# Designing a minibinder against bacterial acetolactate synthase

An arginine projects from a helix on this bacterial acetolactate synthase sequence, beside a largely hydrophobic strand. An 89-residue minibinder meets that surface with a strand and a helix of its own. Every structure is modelled, and every statement about binding comes from prediction rather than measurement.

Target sequence: MNPHTLAQPAFAQHTLHIHAQPRPEVMERVLRVVRHRGFNLCALNMEQDCQQLRITVTVESVRPIQQLWSQLVKLVDVSRVDALEQQPRIRA

Starting binder: NPKVDEVRLRLNVLSPEEGDILEIFYRIRGKNRVIPGFYRIRFPVEGDSEEARRELRERMGKAVELIVKDIIRQAREFYEEEVAEAAAQ

Modelled complex:
Amino acid sequence: MNPHTLAQPAFAQHTLHIHAQPRPEVMERVLRVVRHRGFNLCALNMEQDCQQLRITVTVESVRPIQQLWSQLVKLVDVSRVDALEQQPRIRA
Amino acid sequence: NPKVDEVRLRLNVLSPEEGDILEIFYRIRGKNRVIPGFYRIRFPVEGDSEEARRELRERMGKAVELIVKDIIRQAREFYEEEVAEAAAQ
Repeated sequence: MNPHTLAQPAFAQHTLHIHAQPRPEVMERVLRVVRHRGFNLCALNMEQDCQQLRITVTVESVRPIQQLWSQLVKLVDVSRVDALEQQPRIRA
Repeated sequence: NPKVDEVRLRLNVLSPEEGDILEIFYRIRGKNRVIPGFYRIRFPVEGDSEEARRELRERMGKAVELIVKDIIRQAREFYEEEVAEAAAQ
């Protein structure tokens, strides 16, 4: 894989960290939104403790990530969605 | 309440002829025990066009939704079983 090609930002992967009430049905709703809004699921991790549900989802699409973000923040039991960019580690 | 302790998804792309394999590891944590679980589903490719690949990914997305729904159902049943066992003592 050419490193120059990996640096190109077309249709990049996006990782969202979703904080929600600890109700397992929230994960179903999140996945449904991702699919129905035309995002491909690349990775999923979910962890639950007694206080909250944390869902980490990595997606890709030709669509801007803001379209997905805006729908996820509207879900009833979701309190916060943080979007993180995928960037190479850089050492000085 | 029932807890789905962890769900981790891995997508393995084998080849155009063999298709993609979806693997999901999960753990359901109860009061005194943890029950691990695993799904492995093969999605055959019905062509190598862009449309065929898109349809494959749509089927995978639907499958992940269904698997997560089933994991949640398993967690509820596990919780109900633990409650019933405690009441029978």

The binder's strand pairs with the target backbone at Leu44 and Met46, while its helix runs past target Pro24, Met27, Glu28, Leu31 and that arginine, Arg35. All swaps are in the binder, each made on the best design so far.

## The helix facing Arg35

The first mutant changes glutamate 65 to aspartate. The glutamate rests on target Leu31 and Arg32 and forms a salt bridge with Arg35. Per the model, the swap probably lowers affinity. No reliable pose emerges; aspartate keeps the charge but may lack the reach.

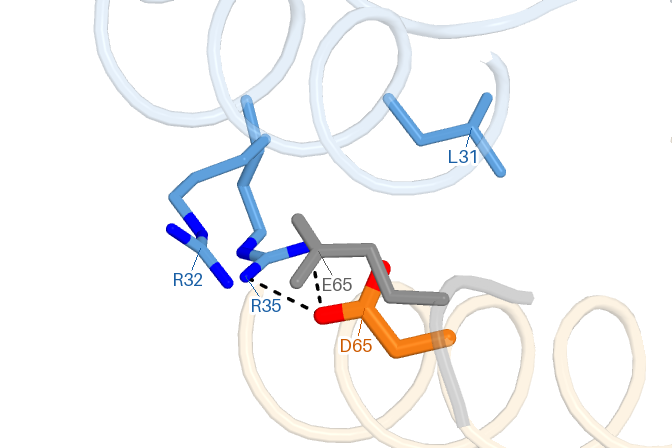
Glutamate 65 to aspartate near target Leu31, Arg32 and Arg35, with the old side chain gray, the new one orange and target residues blue. The close-ups each come from a single predicted structure, whose polar contacts are dashed; the text counts only contacts that most of the models share.

Next is lysine 62 to tryptophan, where the lysine lies against target Arg35. Predicted binding is impaired. The model cannot place the binder with confidence, perhaps because a rigid indole fits poorly here.

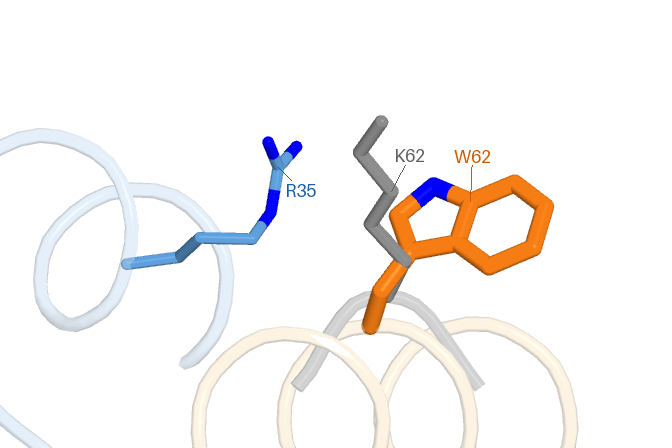
Lysine 62 to tryptophan beside target Arg35.

Three swaps come together: glutamate 6 to serine, lysine 62 to glutamate and lysine 69 to arginine. The old residues respectively graze target Asn45 and Met46, lie against Arg35 and touch Glu28. This mutant is predicted to outperform the starting binder and becomes the best design so far.

Ser6 only brushes target Met46, Glu62 still leans on Arg35, and Arg69 forms a salt bridge with Glu28 despite the like charge of nearby Arg32. Better charge matching is plausible, but no single swap can take the credit.

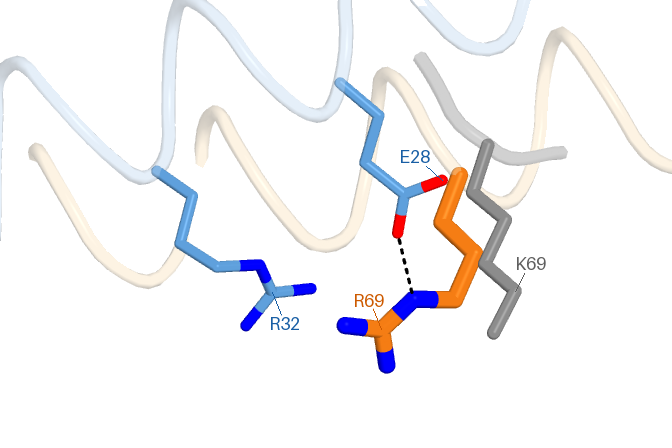
Lysine 69 to arginine near target Glu28 and Arg32.

## The strand and the helix alongside it

The next mutant combines valine 7 to leucine, glycine 61 to glutamine and arginine 69 to lysine. Val7 touches target Met27 and Met46, Gly61 hardly reaches Arg35, and Arg69 pairs with Glu28. We'd expect much stronger binding, and all three swaps carry forward.

Leu7 keeps the valine's contacts, including a backbone bond to target Met46, while Lys69 gives up the salt bridge. Gln61 lies against target Arg35 and Leu41 and hydrogen-bonds to the backbone of Phe39 and Leu41. Strand pairing also extends, with binder Leu11 bonding to target Cys42 and binder Val4 to target Gln48. The gain may come from both filling space and satisfying backbone groups.

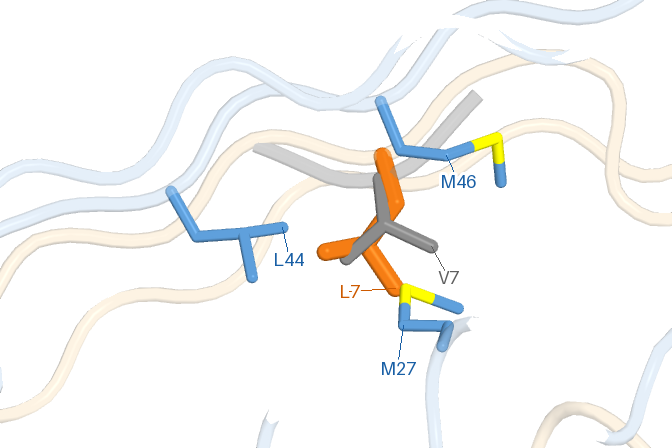
Valine 7 to leucine among target Met27, Leu44 and Met46.

Leucine 9 to phenylalanine alters a residue that sits against target Leu41, Ala43 and Leu44 and pairs with the Leu44 backbone. The model suggests a sharp drop in affinity. Phe9 keeps those contacts and adds target Cys42, but binder Val4 and Asp5 lose their bonds to target Gln48, and binder Leu7 leaves target Met27. The ring probably disturbs how the whole strand sits.

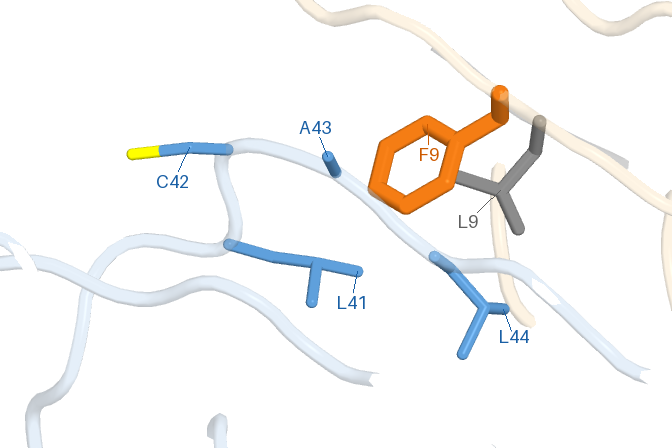
Leucine 9 to phenylalanine against target Leu41, Cys42, Ala43 and Leu44.

Glutamine 61 to leucine replaces the amide bonded to the backbone of target Phe39 and Leu41. Modelled binding is severely impaired. Leucine touches target Val34, Arg35 and Leu41, but its side chain cannot hydrogen-bond, and the salt bridge that binder Glu62 has by now formed with Arg35 disappears. This spot seems to need a polar tip.

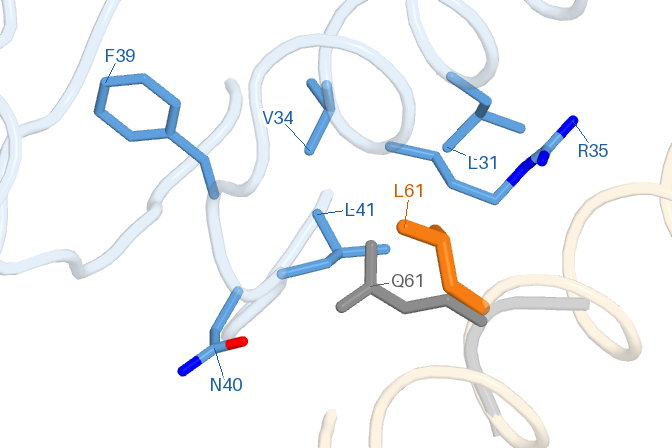
Glutamine 61 to leucine near target Val34, Arg35, Phe39 and Leu41.

Now take aspartate 5 to glutamine, leucine 9 to asparagine and glutamate 65 to arginine. Asp5 pairs with the target Gln48 backbone, Leu9 covers target Leu41, Ala43 and Leu44, and Glu65 bridges to Arg35. The mutant is predicted to fall far short of the best design so far. With no trustworthy pose, I can only suspect the polar group on a hydrophobic patch and the arginine facing another arginine.

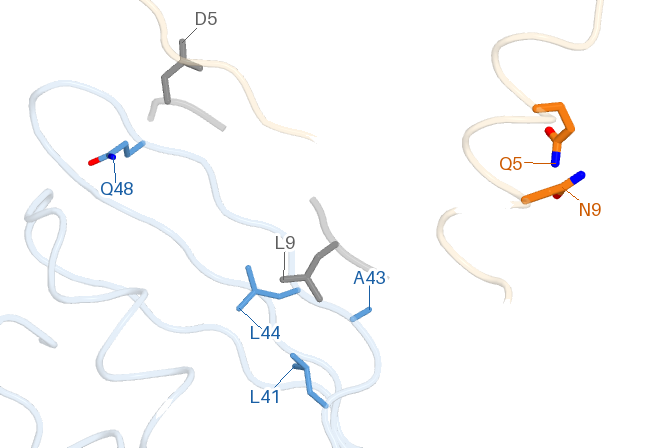
Leucine 9 to asparagine and aspartate 5 to glutamine, laid onto the earlier pose beside target Leu41, Ala43, Leu44 and Gln48.

Another mutant carries arginine 8 to leucine, leucine 11 to phenylalanine and glutamine 61 to arginine. Arg8 touches target Asn45, Leu11 touches Leu41 and pairs with Cys42, and Gln61 sits against Arg35 and Leu41. Expected binding is far weaker, and the pose is uncertain. Crowding near target Leu41 or repulsion from Arg35 could contribute.

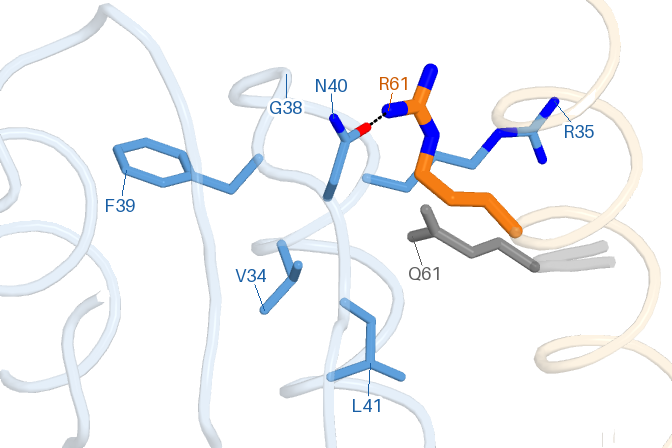
Glutamine 61 to arginine near target Arg35, Phe39, Asn40 and Leu41.

Leucine 9 to tyrosine arrives with arginine 57 to leucine and glutamate 65 to arginine. Leu9 lies on the target strand, Arg57 grazes target Asn40 and Glu60, and Glu65 pairs with Arg35. Per the model, affinity probably falls steeply, and no dependable pose is found. Tyrosine may repeat the trouble with phenylalanine at 9, though the charge reversal is also suspect.

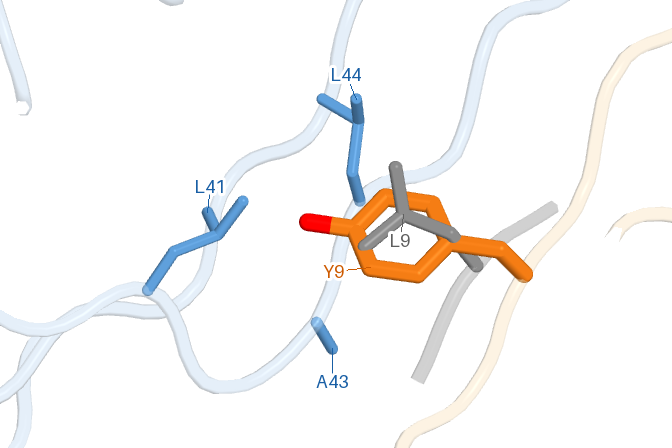
Leucine 9 to tyrosine beside target Leu41, Ala43 and Leu44.

## Around target Met27, Leu31 and Leu41

Valine 68 to alanine trims a helix residue resting on target Met27 and Leu31. Computed binding is impaired. Alanine scarcely reaches either, and new contacts from binder Glu65 and Lys69 apparently fail to replace that hydrophobic packing.

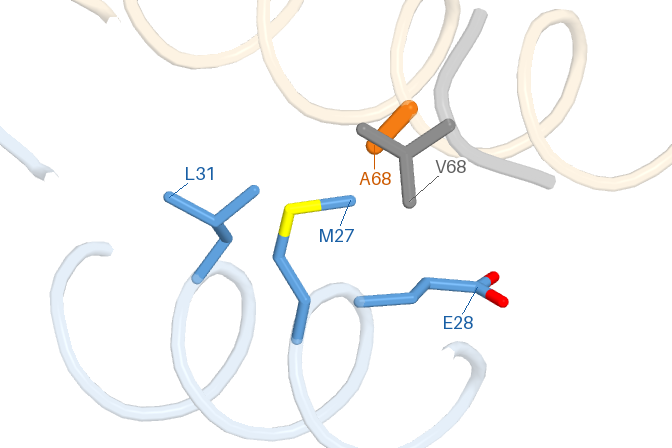
Valine 68 to alanine facing target Met27, Glu28 and Leu31.

Consider leucine 7 to valine, leucine 9 to alanine and glutamine 61 to proline. The leucines cover target Met27, Met46 and the stretch from Leu41 to Leu44, while Gln61 bonds to target backbone. The mutant is predicted to underperform badly and has no convincing pose. Smaller side chains likely leave gaps, and proline may distort the binder's helix.

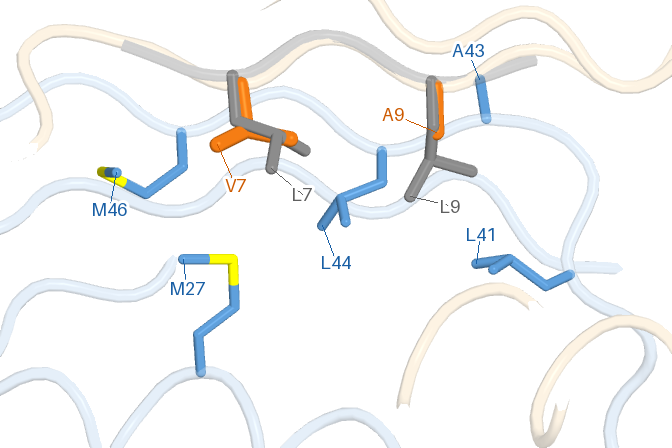
Leucine 7 to valine and leucine 9 to alanine near target Met27, Leu41, Leu44 and Met46.

Valine 64 to alanine shortens a side chain touching target Leu31 and Leu41. We'd expect binding on par with the best design so far, which keeps its valine. Ala64 only skims Leu31, and binder Leu9 loses some packing, while binder Glu65 settles onto target Leu31 and Arg32. The contacts don't clearly explain why this trim is tolerated when the one at 68 is not.

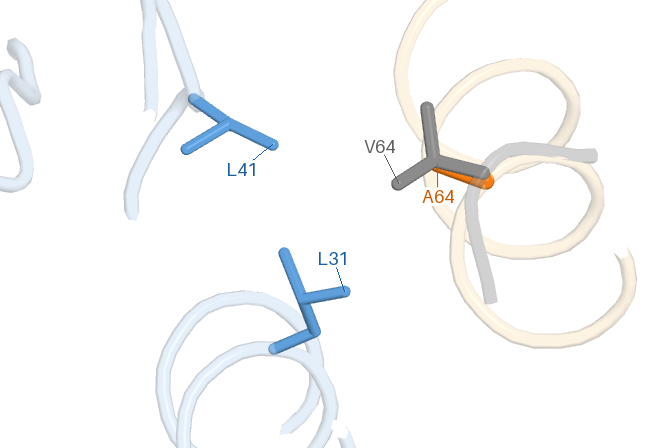
Valine 64 to alanine beside target Leu31 and Leu41.

Leucine 11 to glutamate changes the residue that touches target Leu41 and pairs with the Cys42 backbone. The model points to much lower affinity. Glu11 keeps only faint contact with either, and binder Leu9 also leaves Leu41. A carboxylate probably suits this hydrophobic spot poorly, loosening this end of the strand.

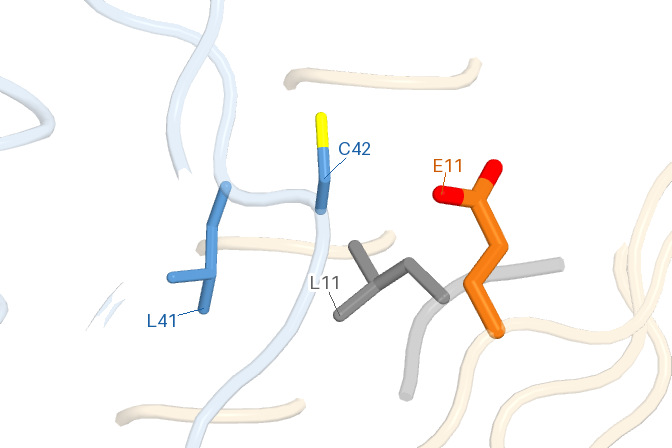
Leucine 11 to glutamate near target Leu41 and Cys42.

The next mutant has leucine 7 to valine, glycine 47 to aspartate and glutamine 61 to glycine. Leu7 touches target Met27 and Met46, Gly47 sits in a loop without steady target contact, and Gln61 bonds to target Phe39 and Leu41. Predicted binding is greatly impaired.

Val7 keeps the same partners and Asp47 still finds none, while Gly61 loses the hydrogen bonds and binder Leu11 leaves target Leu41. The contacts point toward position 61, without isolating it.

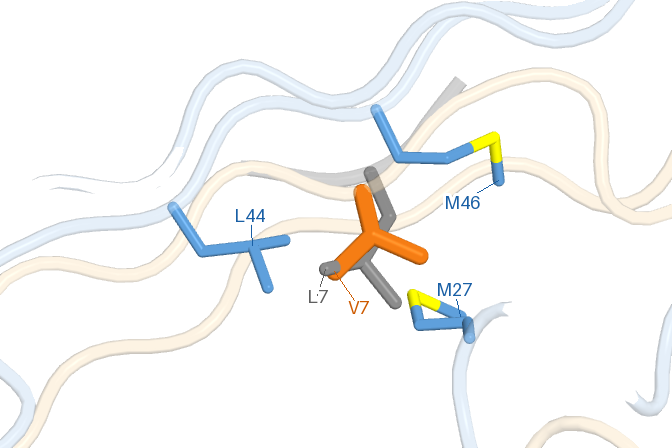
Leucine 7 to valine beside target Met27, Leu44 and Met46.

Lysine 3 to aspartate joins leucine 9 to phenylalanine and leucine 11 to phenylalanine. Lys3 touches target Gln48, and both leucines touch target Leu41. In the prediction, this mutant trails the best design so far by a wide margin. The binder shifts: Asp3 and Phe11 have no steady partners, Phe9 keeps only target Leu44, and the backbone bonds to Gln48 vanish. Again, the strand seems to accommodate rings poorly.

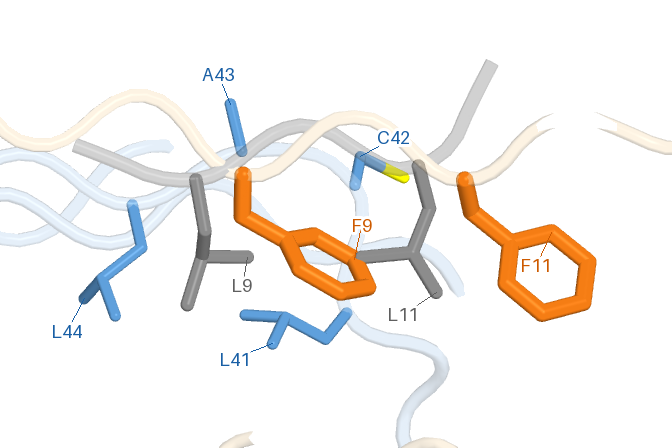
Leucine 9 and leucine 11 to phenylalanine along target Leu41, Cys42, Ala43 and Leu44.

## Target Arg35 and the strand from Asn40 to Met46

Glutamate 62 to aspartate shortens an acid that both leans on target Arg35 and forms a salt bridge with it. Expected binding is about the same, so glutamate stays. Asp62 keeps the bridge, suggesting that charge matters more than length here. Binder Gln61 also loses its bonds to target Phe39 and Leu41, so those bonds alone may not explain glutamine's value.

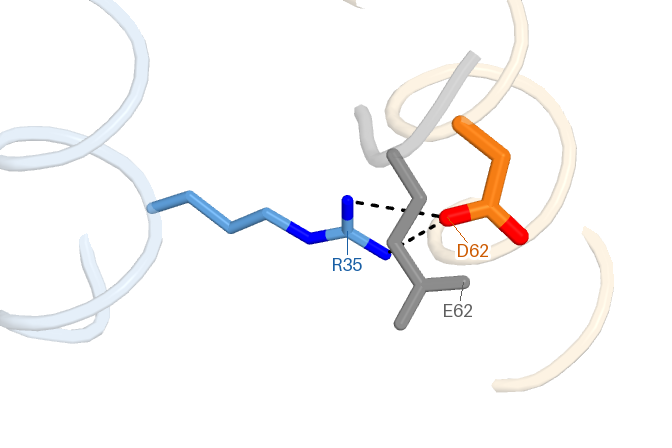
Glutamate 62 to aspartate beside target Arg35.

Leucine 7 to isoleucine reshapes the side chain against target Met27 and Met46. Per the model, it probably lowers affinity. Ile7 has the same partners and backbone bond, so the contacts offer no explanation; branching nearer the backbone may simply fit less well.

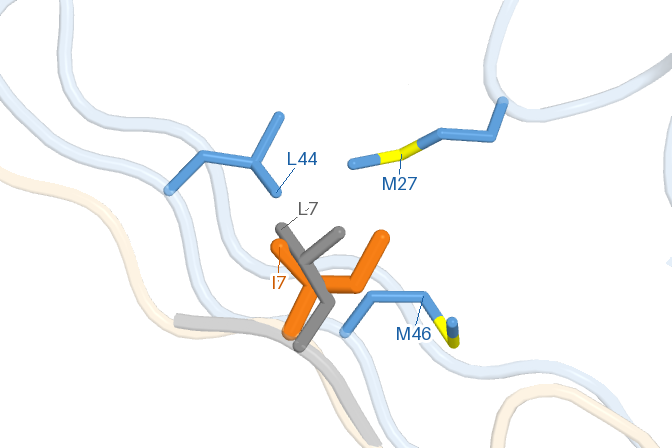
Leucine 7 to isoleucine among target Met27, Leu44 and Met46.

Arginine 57 to asparagine replaces a long side chain that only brushes target Asn40 and Glu60. Predicted binding is improved, and the swap is kept. Asn57 rests on target Asn40 and takes over the hydrogen bond to the Leu41 backbone, while binder Gln61 now bonds to the backbone of target Arg35 and Phe39. The short amide likely completes a better polar network.

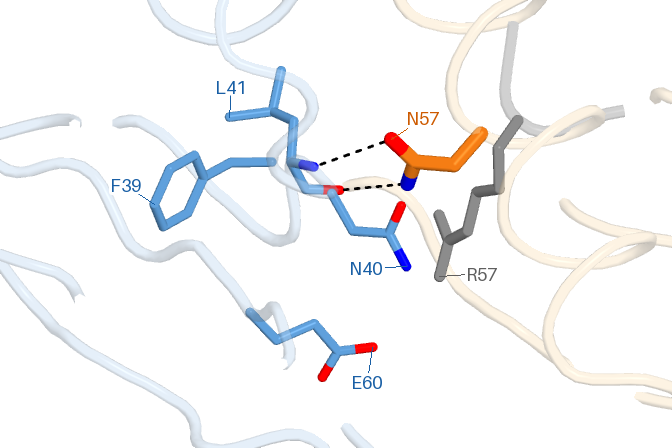
Arginine 57 to asparagine near target Phe39, Asn40, Leu41 and Glu60.

## What this target wants

That mutant is the best overall, with a confidently modelled interface and far stronger predicted binding than the start. It carries Ser6, Leu7, Asn57, Gln61 and Glu62, with position 69 back at lysine.

Final binder: NPKVDSLRLRLNVLSPEEGDILEIFYRIRGKNRVIPGFYRIRFPVEGDSEEARRELNERMQEAVELIVKDIIRQAREFYEEEVAEAAAQ

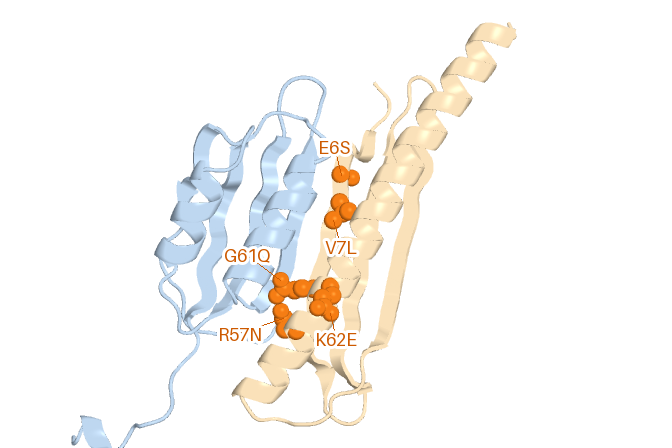
The final complex, with the target pale blue, the binder pale orange and side chains that differ from the start as orange spheres.

The predictions favor a binder strand that pairs with target Cys42, Leu44, Met46 and Gln48, with leucines at 7, 9 and 11 covering the hydrophobic surface. On the binder's helix, they favor Val68 against target Met27 and Leu31, while position 64 tolerates alanine. Neutral amides at 57 and 61 reach the target backbone from Arg35 to Leu41. Two acids flank Arg35: glutamate or aspartate at 62, and glutamate at 65.

They argue against isoleucine at binder position 7, an aromatic ring at 9, an acid at 11, leucine at 61, tryptophan at 62, aspartate at 65 and alanine at 68. Arginine at 61 or 65 also looks unfavorable so close to target Arg35, although it appears only alongside other swaps.